# Mutations in an antibody Fv against an ArsR family regulator

The target is a bacterial transcriptional regulator of the ArsR family.

Target sequence: MAKLNDQTLEHVAQRFKILGEPMRLRLLACLQQGERCVQDLVSETGAGQANVSKHLSLMISHGILGRRKEGLHVYYFIADDSVYDLCDLVCESIAEKAEGVQRLFSQAGG

Starting Fv, with heavy and light chains each numbered sequentially: VH: EVTLKESGPALVKPTQTLTLTCTFSGFSLSTIASRVGWIRQPPGKALEWLANIFSNDAKYYNPSLKNRLTISKDTSKNQVVLTMTNMDPVDTATYYCARGISPAFVVWGQGTMVTVSS VL: DIQMTQSPSSLSASVGDRVTITCLASEDIYKNLAWYQQKPGKAPKLLIYAARRLQSGVPSRFSGSGSGTDYTLTISSLQPEDFATYYCQQNLPTQRTFGGGTKVEIK

Computed backbone of the complex, before any changes:
């Protein structure tokens, strides 16, 4: 069993904080479909370039994204495949709760 | 149900320009991060990616063929068009369009064979 | 450019055999790898994406593994319908390079 310490807990907490931002989740959703340069991400999200660049840099520094220069452009991609697993798990859980609430109202009101 | 179908000429002469149309249904290229790509396969050979176009009109090309390729879309017609200039007999291949909903291509058209010969 | 070396180029196996196909990337692709099956005269079919994630509707006898530069497709118990050519594809910007393919023949 791996030993947990305060430093390990801080790294885990930081990862959740990084993923707990709607703009970063939107960027991840775009990048799940393939590579993007910053201009394309700005266009697709409708956000300002400085804001998009800030979020991309943060995710790069934490190993969630990678980047690759091809010719005159820099492209971003998902480097940490655990993002797919986490998104599936959380989205599935939320959907189950939403279905349960709908079923409750249907039974009560008919 | 998602479907894609390629259309275009079966025979092209060397130096001519090839224009292929992908007509699709069951999804829209107006949805965030939606994309359609083109892939080709010479007879008996491996697959080769050509280009992608995304819902926001971002376009990506195989660098080795970039100077010869143009991809465009008409969202109202559910169509994607690929143009490839200066065709050569080595470009003889089956051409596929495909939808991506992940980094990979999930749904493929049946393909259209294009032969380049004089 | 990211080179993809797929091996073997062909193999023969019996129904029920475990089959393993390997792709080697020339640099780290961060598990951005897909596996496709292609039967003669047909378009490719996606089996696995993100190195390990099974596409919906694909039989559980197919599995993917690997990280860094080394990736593997495994068929745990080969079936007659698994006669096909298999391709890996790296999905990093912007090349989207395919491996050379592996033809699987049933003995």
């Amino acid at each position: 069993m791996a030993k947990l310490n305060d430093q390990t807990l801080e790294h885990v907490a930081q990862r959740f904080k990084i993923l707990g931002e709607p703009m970063r989740l939107r960027l991840l959703a775009c990048l799940q479909q393939g590579e993007r340069c910053v201009q394309d991400l700005v266009s697709e999200t409708g956000a300002g370039q400085a804001n998009v660049s800030k979020h991309l840099s943060l995710m790069i520094s934490h190993g969630i994204l990678g980047r690759r220069k091809e010719g005159l452009h820099v492209y971003y991609f998902i480097a940490d495949d655990s993002v797919y697993d986490l998104c599936d798990l959380v989205c599935e859980s939320i959907a189950e709760k939403a279905e349960g609430v709908q079923r409750l109202f249907s039974q009560a009101g008919g | 149900e998602v479907t894609l179908k390629e259309s275009g000429p079966a025979l092209v002469k060397p130096t001519q320009t090839l224009t292929l149309t992908c007509t699709f249904s069951g999804f829209s290229l107006s949805t965030i991060a939606s994309r359609v790509g083109w892939i080709r396969q010479p007879p008996g050979k491996a697959l080769e990616w050509l280009a992608n176009i995304f819902s926001n009109d971002a376009k990506y090309y195989n660098p080795s063929l970039k100077n010869r390729l143009t991809i465009s879309k008409d969202t109202s017609k559910n169509q994607v068009v690929l143009t490839m200039t200066n065709m050569d007999p080595v470009d003889t291949a089956t051409y596929y369009c495909a939808r991506g909903i992940s980094p990979a291509f999930v749904v493929w058209g049946q393909g259209t064979m294009v032969t380049v010969s004089s | 450019d990211i080179q993809m070396t797929q091996s073997p180029s062909s193999l023969s196996a019996s129904v029920g055999d475990r089959v393993t196909i390997t792709c080697l990337a020339s640099e780290d692709i961060y598990k951005n790898l897909a596996w496709y099956q292609q039967k003669p005269g047909k378009a490719p079919k996606l089996l696995i994406y993100a190195a390990r994630r099974l596409q919906s509707g694909v039989p559980s006898r197919f599995s993917g593994s690997g990280s860094g530069t080394d990736y593997t497709l495994t068929i745990s118990s080969l079936q007659p319908e698994d006669f096909a050519t298999y391709y890996c594809q790296q999905n990093l910007p912007t090349q989207r390079t395919f491996g050379g393919g592996t033809k699987v023949e049933i003995k």

All structures and binding effects here are computed, not measured.

## Heavy proline 103 to glycine, light threonine 94 to arginine

This candidate is expected to be a weaker binder than the start, which remains the current lead. Originally, heavy Pro103 rests against the target's Gln32 and light Thr94 against the target's Tyr75. The mutant cannot be placed reliably on the target, so its contacts offer no explanation.

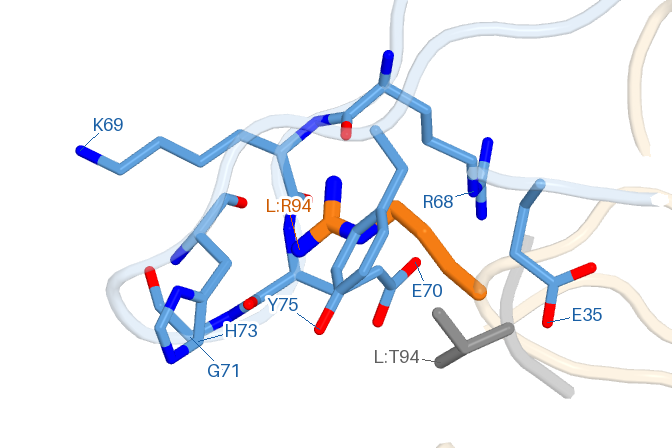
Light threonine 94 to arginine, laid onto the starting pose, with the old side chain gray, the new one orange and target residues including Glu35, Arg68, Glu70 and Tyr75 blue. Only one of the repeated predictions is pictured each time, with dashes for its possible hydrogen bonds; the text follows the consensus of the predictions, so the two can differ.

## Heavy isoleucine 101 to aspartate, light proline 93 to arginine

Predicted affinity rises, and this candidate becomes the current lead. Light Pro93 lies against the target's Glu35, Tyr75 and Phe77, with a backbone hydrogen bond to the target's Arg68. Arginine instead forms a salt bridge with that glutamate, despite the like charge of target Arg68 nearby. Heavy Asp101 gives up isoleucine's backbone hydrogen bond to target Gln33.

Elsewhere, heavy Ser55 gains a hydrogen bond to target Glu44, light Leu92 pairs backbones with target Glu35, and light Glu27 loses its salt bridge to target Arg68. The new charge pair plausibly helps, though this candidate cannot separate the two mutations.

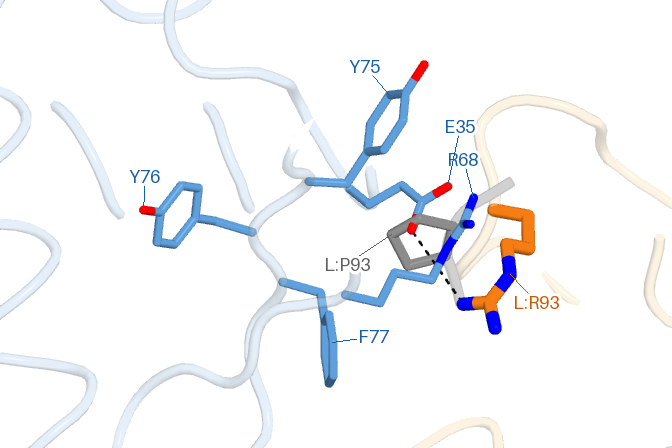
Light proline 93 to arginine, with target Glu35, Arg68, Tyr75 and Phe77.

## Heavy arginine 35 to tyrosine, heavy proline 103 to glutamine

The predicted effect is negative, so neither mutation is kept. Heavy Tyr35 still touches the target's Gln33 but lacks arginine's hydrogen bond to it. Heavy Gln103 retains proline's contacts with target Gln32 and Tyr84, and adds hydrogen bonds to the former's backbone and to the latter. Such bonds may gain little when the same groups could bond to water.

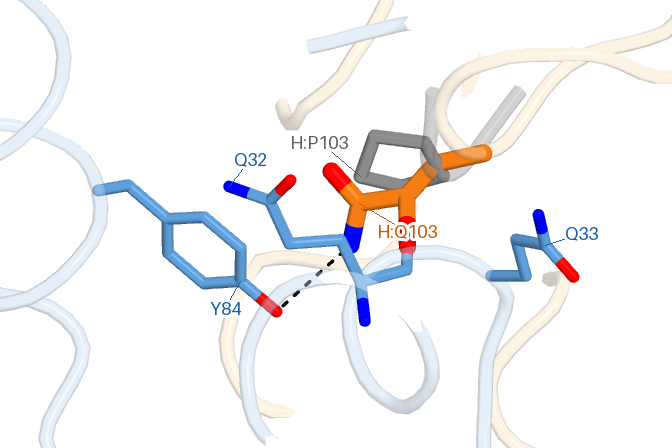
Heavy proline 103 to glutamine, with target Gln32, Gln33 and Tyr84.

## Heavy phenylalanine 54 to valine, light asparagine 32 to valine

This pair is predicted to be strongly deleterious and is dropped. In the current lead, heavy Phe54 lies against the target's Gln33 and Arg36, while light Asn32 only grazes the target's Ile78 and Tyr84. Losing the broad aromatic surface is a likely cause, but the mutant has no dependable bound model to confirm it.

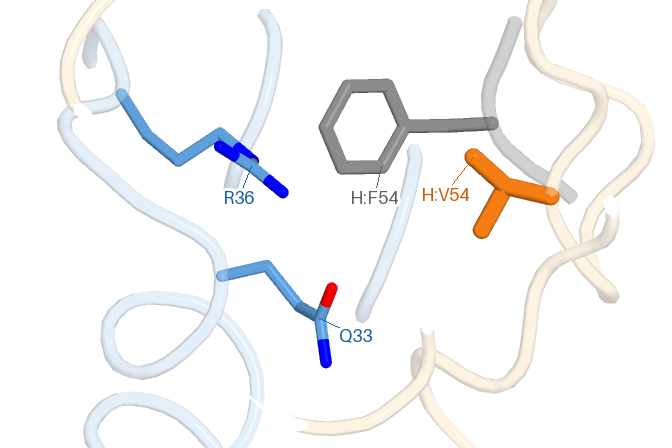
Heavy phenylalanine 54 to valine, with target Gln33 and Arg36.

## Heavy alanine 33 to glycine, heavy proline 103 to glycine

Together these are predicted to be neutral, and the current lead stays. Heavy Gly33 keeps alanine's backbone hydrogen bond to target Glu44 but loses its contacts with target Cys30 and Gln33. Heavy Gly103 trades proline's packing for a backbone hydrogen bond with target Gln32. Heavy Ser55 and Ser102 also lose hydrogen bonds, so this region seems to tolerate some rearrangement.

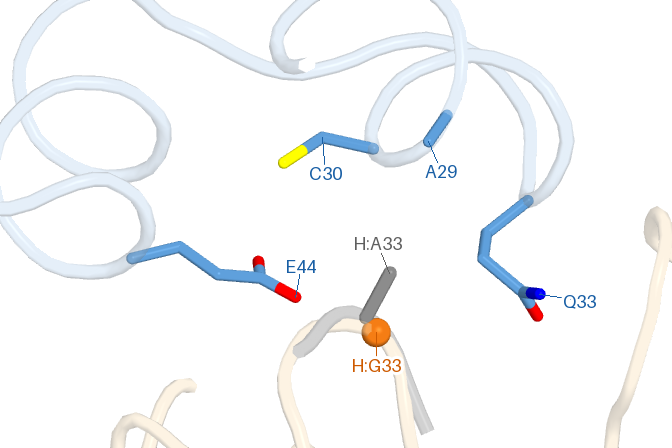
Heavy alanine 33 to glycine, with target Cys30, Gln33 and Glu44.

## Light arginine 52 to serine, light arginine 53 to isoleucine

Predicted affinity falls sharply, and both arginines stay. They face an acidic target helix, where light Arg52 forms salt bridges with the target's Asp81 and Asp85, and light Arg53 with its Asp85 and Asp88. The mutant's placement is uncertain, but neither serine nor isoleucine can supply the complementary charge, which probably explains the loss.

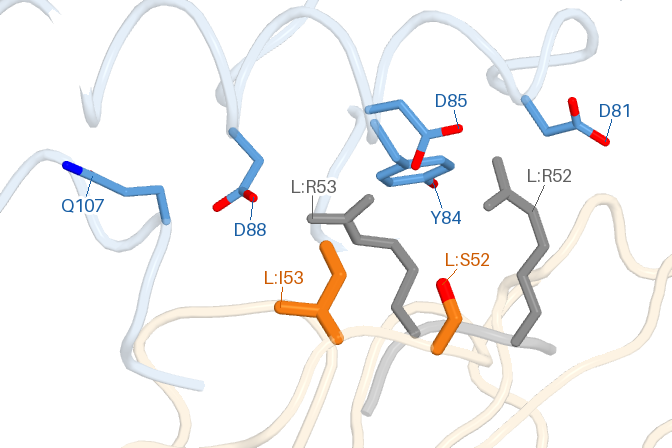
Light arginine 52 to serine and arginine 53 to isoleucine, with target Asp81, Tyr84, Asp85 and Asp88.

## Light arginine 93 to glycine

This single mutation is predicted to be very harmful and is rejected. It removes the side chain that pairs with target Glu35 and leans on target Arg68, and no trustworthy bound structure emerges. Light Arg93 appears to matter in its own right, although glycine may also loosen the loop.

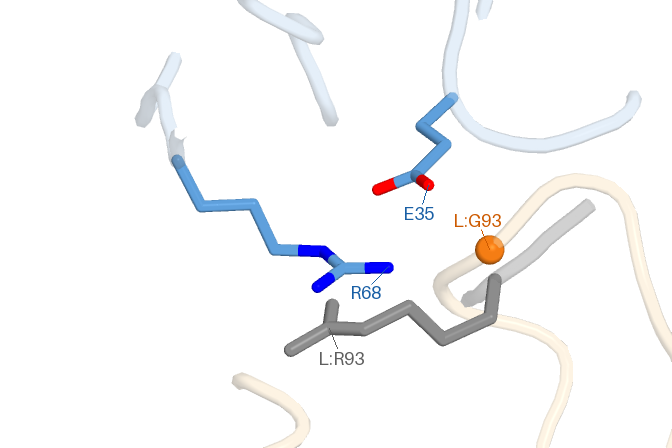
Light arginine 93 to glycine, with target Glu35 and Arg68.

## Light threonine 94 to arginine

The mutation is predicted to be beneficial and joins the current lead. Threonine only brushes the target's Glu35 and Tyr75. Light Arg94 packs against both, forms salt bridges with target Glu35 and Glu70, and adds a backbone hydrogen bond to target Glu35. Heavy Asn56 also gains a hydrogen bond to target Asp40.

These gains apparently outweigh the nearness of target Arg68, the loss of light Arg93's salt bridge and the loss of heavy Ala33's backbone bond to target Glu44. The same mutation is part of the unfavorable first candidate, so its value may depend on the surrounding sequence.

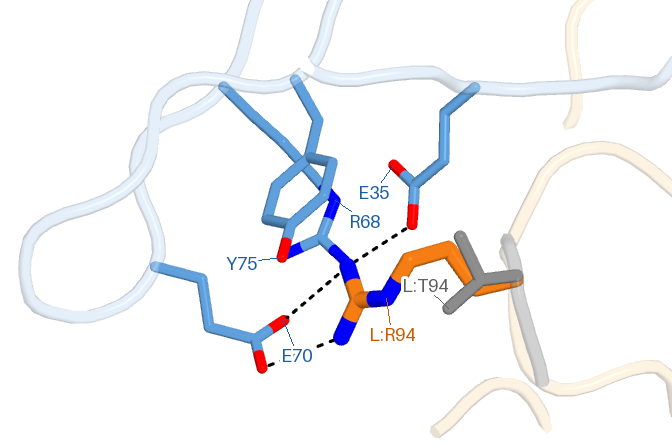
Light threonine 94 to arginine, with target Glu35, Arg68, Glu70 and Tyr75.

## Heavy isoleucine 32 to phenylalanine, light arginine 52 to asparagine

A weaker binder is expected, so the current lead is unchanged. Heavy Phe32 keeps isoleucine's contacts with target Arg26, Cys30 and Glu44 and also reaches target Ala29. Light Asn52, however, makes no lasting contact where arginine pairs with target Asp81 and Asp85. The lost charge is the likelier cause.

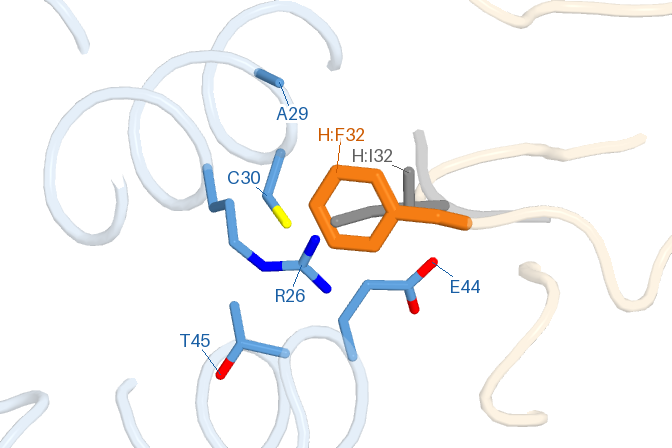
Heavy isoleucine 32 to phenylalanine, with target Arg26, Ala29, Cys30 and Glu44.

## Heavy tyrosine 60 to tryptophan, light arginine 52 to histidine

Here the predicted effect is strongly negative, and both mutations are discarded. Heavy Trp60 rests on target Arg36 but lacks tyrosine's hydrogen bond to target Asp40, and heavy Asn56 loses its bond to that aspartate too. Light His52, shorter than arginine and mostly uncharged, hardly reaches target Asp81 and Asp85. Other contacts shift both ways, but weakening two acidic sites at once could explain the size of the drop.

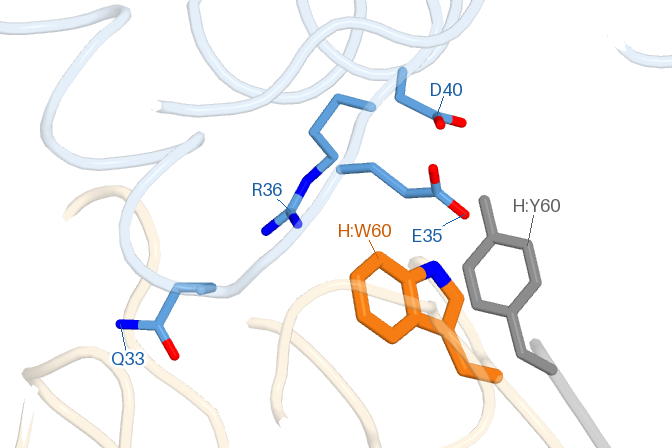
Heavy tyrosine 60 to tryptophan, with target Arg36 and Asp40.

## Heavy phenylalanine 54 to methionine, heavy glycine 100 to isoleucine

Predicted affinity falls, and the pair is set aside. Heavy Met54 keeps the ring's contact with target Arg36 but not with target Gln33, which heavy Ile100 only skims, as glycine does. Heavy Asp101 and Pro103 pick up contacts with that glutamine, while heavy Ala33 loses its bond to it and heavy Ile32 leaves target Arg26 and Cys30. Either mutation could be unsettling the first heavy-chain loop.

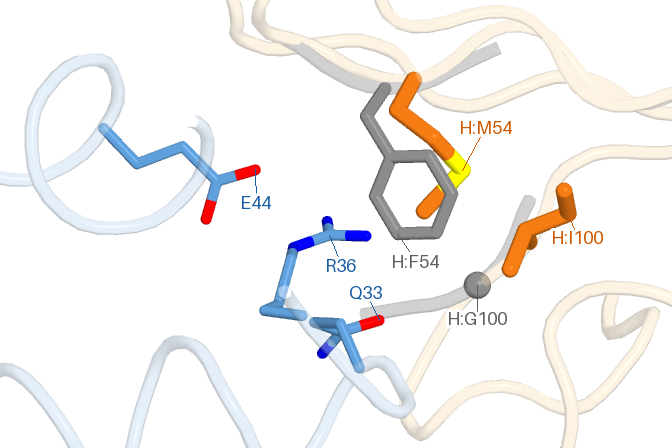
Heavy phenylalanine 54 to methionine and glycine 100 to isoleucine, with target Gln33, Arg36 and Glu44.

## Light arginine 93 to glutamate

The charge reversal is predicted to be harmful, so arginine stays. Light Glu93 replaces a like-charge pairing with a salt bridge to target Arg68, yet loses contact with target Glu35. With the target's Glu35 and Glu70 both nearby, this patch probably suits a positive side chain overall.

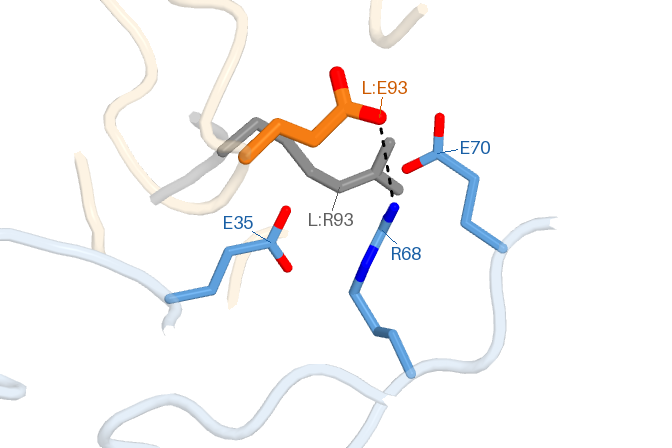
Light arginine 93 to glutamate, with target Glu35, Arg68 and Glu70.

## Heavy proline 103 to glycine

Alone, this mutation is predicted to be harmless, but it brings no gain and is not kept. Proline's packing against target Tyr84 gives way to a backbone hydrogen bond with target Gln32, apparently an even trade. Both mutations of the first candidate are present here, which suggests that their earlier penalty depends on what occupies heavy 101 or light 93.

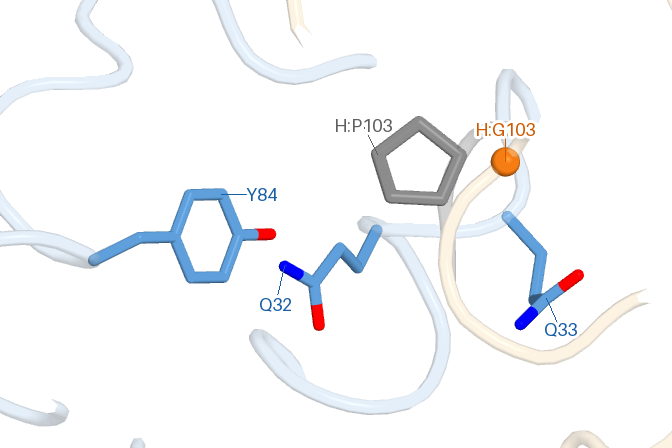
Heavy proline 103 to glycine, with target Gln32, Gln33 and Tyr84.

## Light arginine 94 to valine

This candidate is expected to bind more weakly than the current lead and is dropped. Light Val94 preserves the backbone hydrogen bond and packing with target Glu35, but loses the salt bridges to target Glu35 and Glu70 and the contact with target Tyr75. That points to arginine's charge and reach as the useful features.

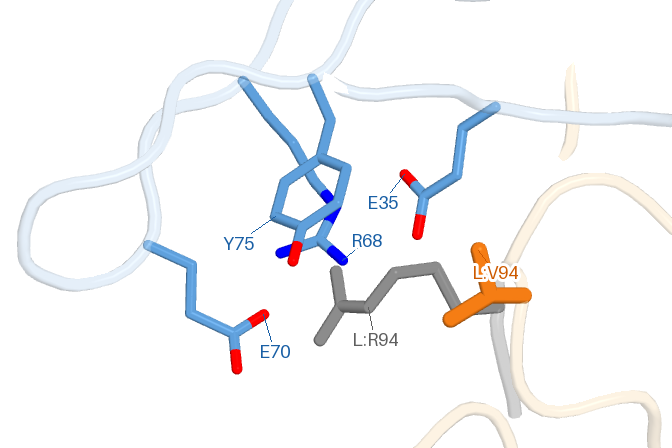
Light arginine 94 to valine, with target Glu35, Arg68, Glu70 and Tyr75.

## Heavy arginine 35 to leucine, heavy valine 106 to serine

The predicted effect is positive, and both mutations enter the current lead. Heavy Leu35 touches target Gln33 without arginine's hydrogen bond, while heavy 106 has no stable target contact as either residue. Heavy Gly100 gains a backbone hydrogen bond to target Gln33, and heavy Ala33 regains contacts with target Cys30 and Glu44. Heavy Asn56 lets go of target Asp40, and heavy Pro103 of target Tyr84.

Leucine, smaller than arginine or tyrosine, may let the neighboring loops settle better, but an indirect effect of heavy Ser106 is also possible.

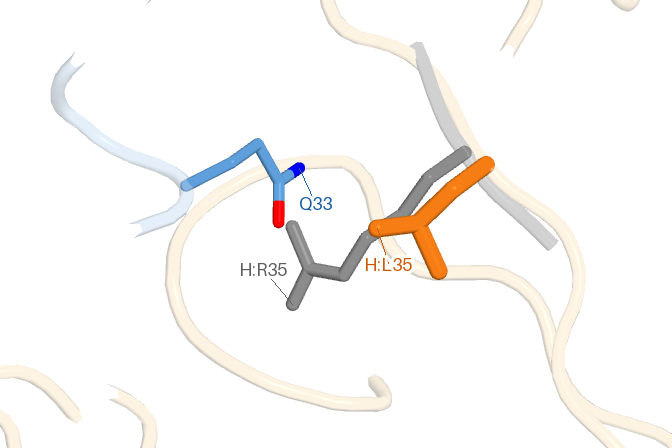
Heavy arginine 35 to leucine, with target Gln33.

## Heavy phenylalanine 54 to glutamine, light arginine 93 to glutamate

Predicted affinity falls steeply, and the current lead stands. Heavy Gln54 hydrogen-bonds to target Arg36 but loses the ring's packing there and on target Gln33. Light Glu93 pairs with target Arg68 in place of arginine's bridge to target Glu35. Heavy Ala33 and Ser55 also lose their bonds to target Glu44. The new polar contacts seem to be poor substitutes for the old ones.

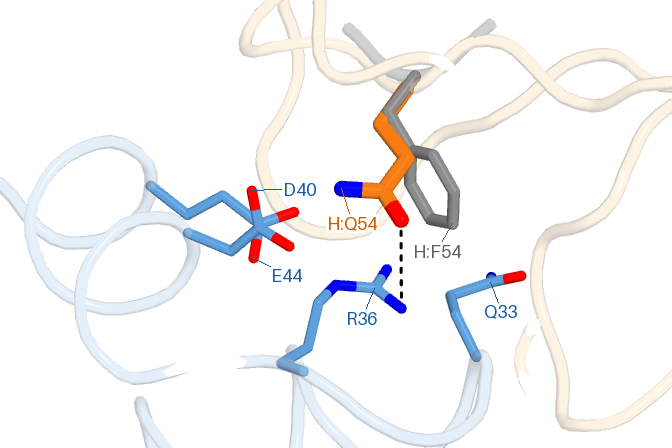
Heavy phenylalanine 54 to glutamine, with target Gln33, Arg36, Asp40 and Glu44.

## What this target wants from a binder

The best candidate carries heavy arginine 35 to leucine, isoleucine 101 to aspartate and valine 106 to serine, plus light proline 93 to arginine and threonine 94 to arginine. It is expected to be a much stronger binder than the start, with moderate confidence in its modelled interface.

Final sequence: VH: EVTLKESGPALVKPTQTLTLTCTFSGFSLSTIASLVGWIRQPPGKALEWLANIFSNDAKYYNPSLKNRLTISKDTSKNQVVLTMTNMDPVDTATYYCARGDSPAFSVWGQGTMVTVSS VL: DIQMTQSPSSLSASVGDRVTITCLASEDIYKNLAWYQQKPGKAPKLLIYAARRLQSGVPSRFSGSGSGTDYTLTISSLQPEDFATYYCQQNLRRQRTFGGGTKVEIK

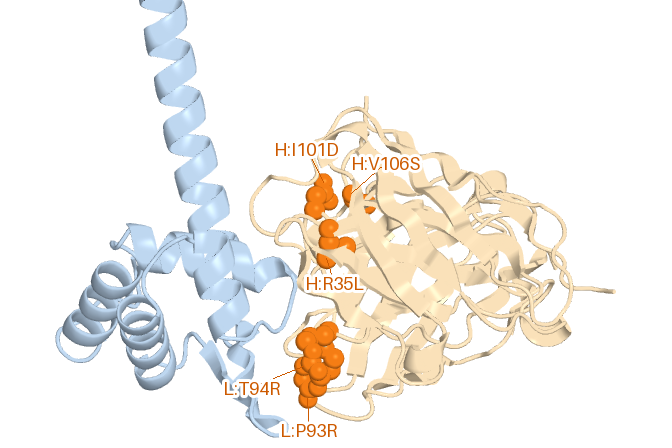
The final complex, with the target pale blue, the binder pale orange and side chains that differ from the start as orange spheres.

On the light chain, the predictions favor long, positive side chains. Light Arg93 and Arg94 engage the target's patch around Glu35 and Glu70, and single mutations support each. Light Arg52 and Arg53 face the target helix bearing Asp81, Asp85 and Asp88, though their support comes only from paired mutations.

On the heavy chain, the predictions favor an aromatic ring at 54 against target Gln33 and Arg36, tyrosine at 60 bonding to target Asp40, and leucine at 35 together with serine at 106, again on evidence from pairs. Heavy 103 accepts proline or glycine in the later leads.

The changes to avoid, by these predictions, are removing or reversing those light-chain charges and replacing the heavy Phe54 ring. An added hydrogen bond or salt bridge is not enough reason to keep a mutation, since several candidates gain one and are still predicted to bind more weakly.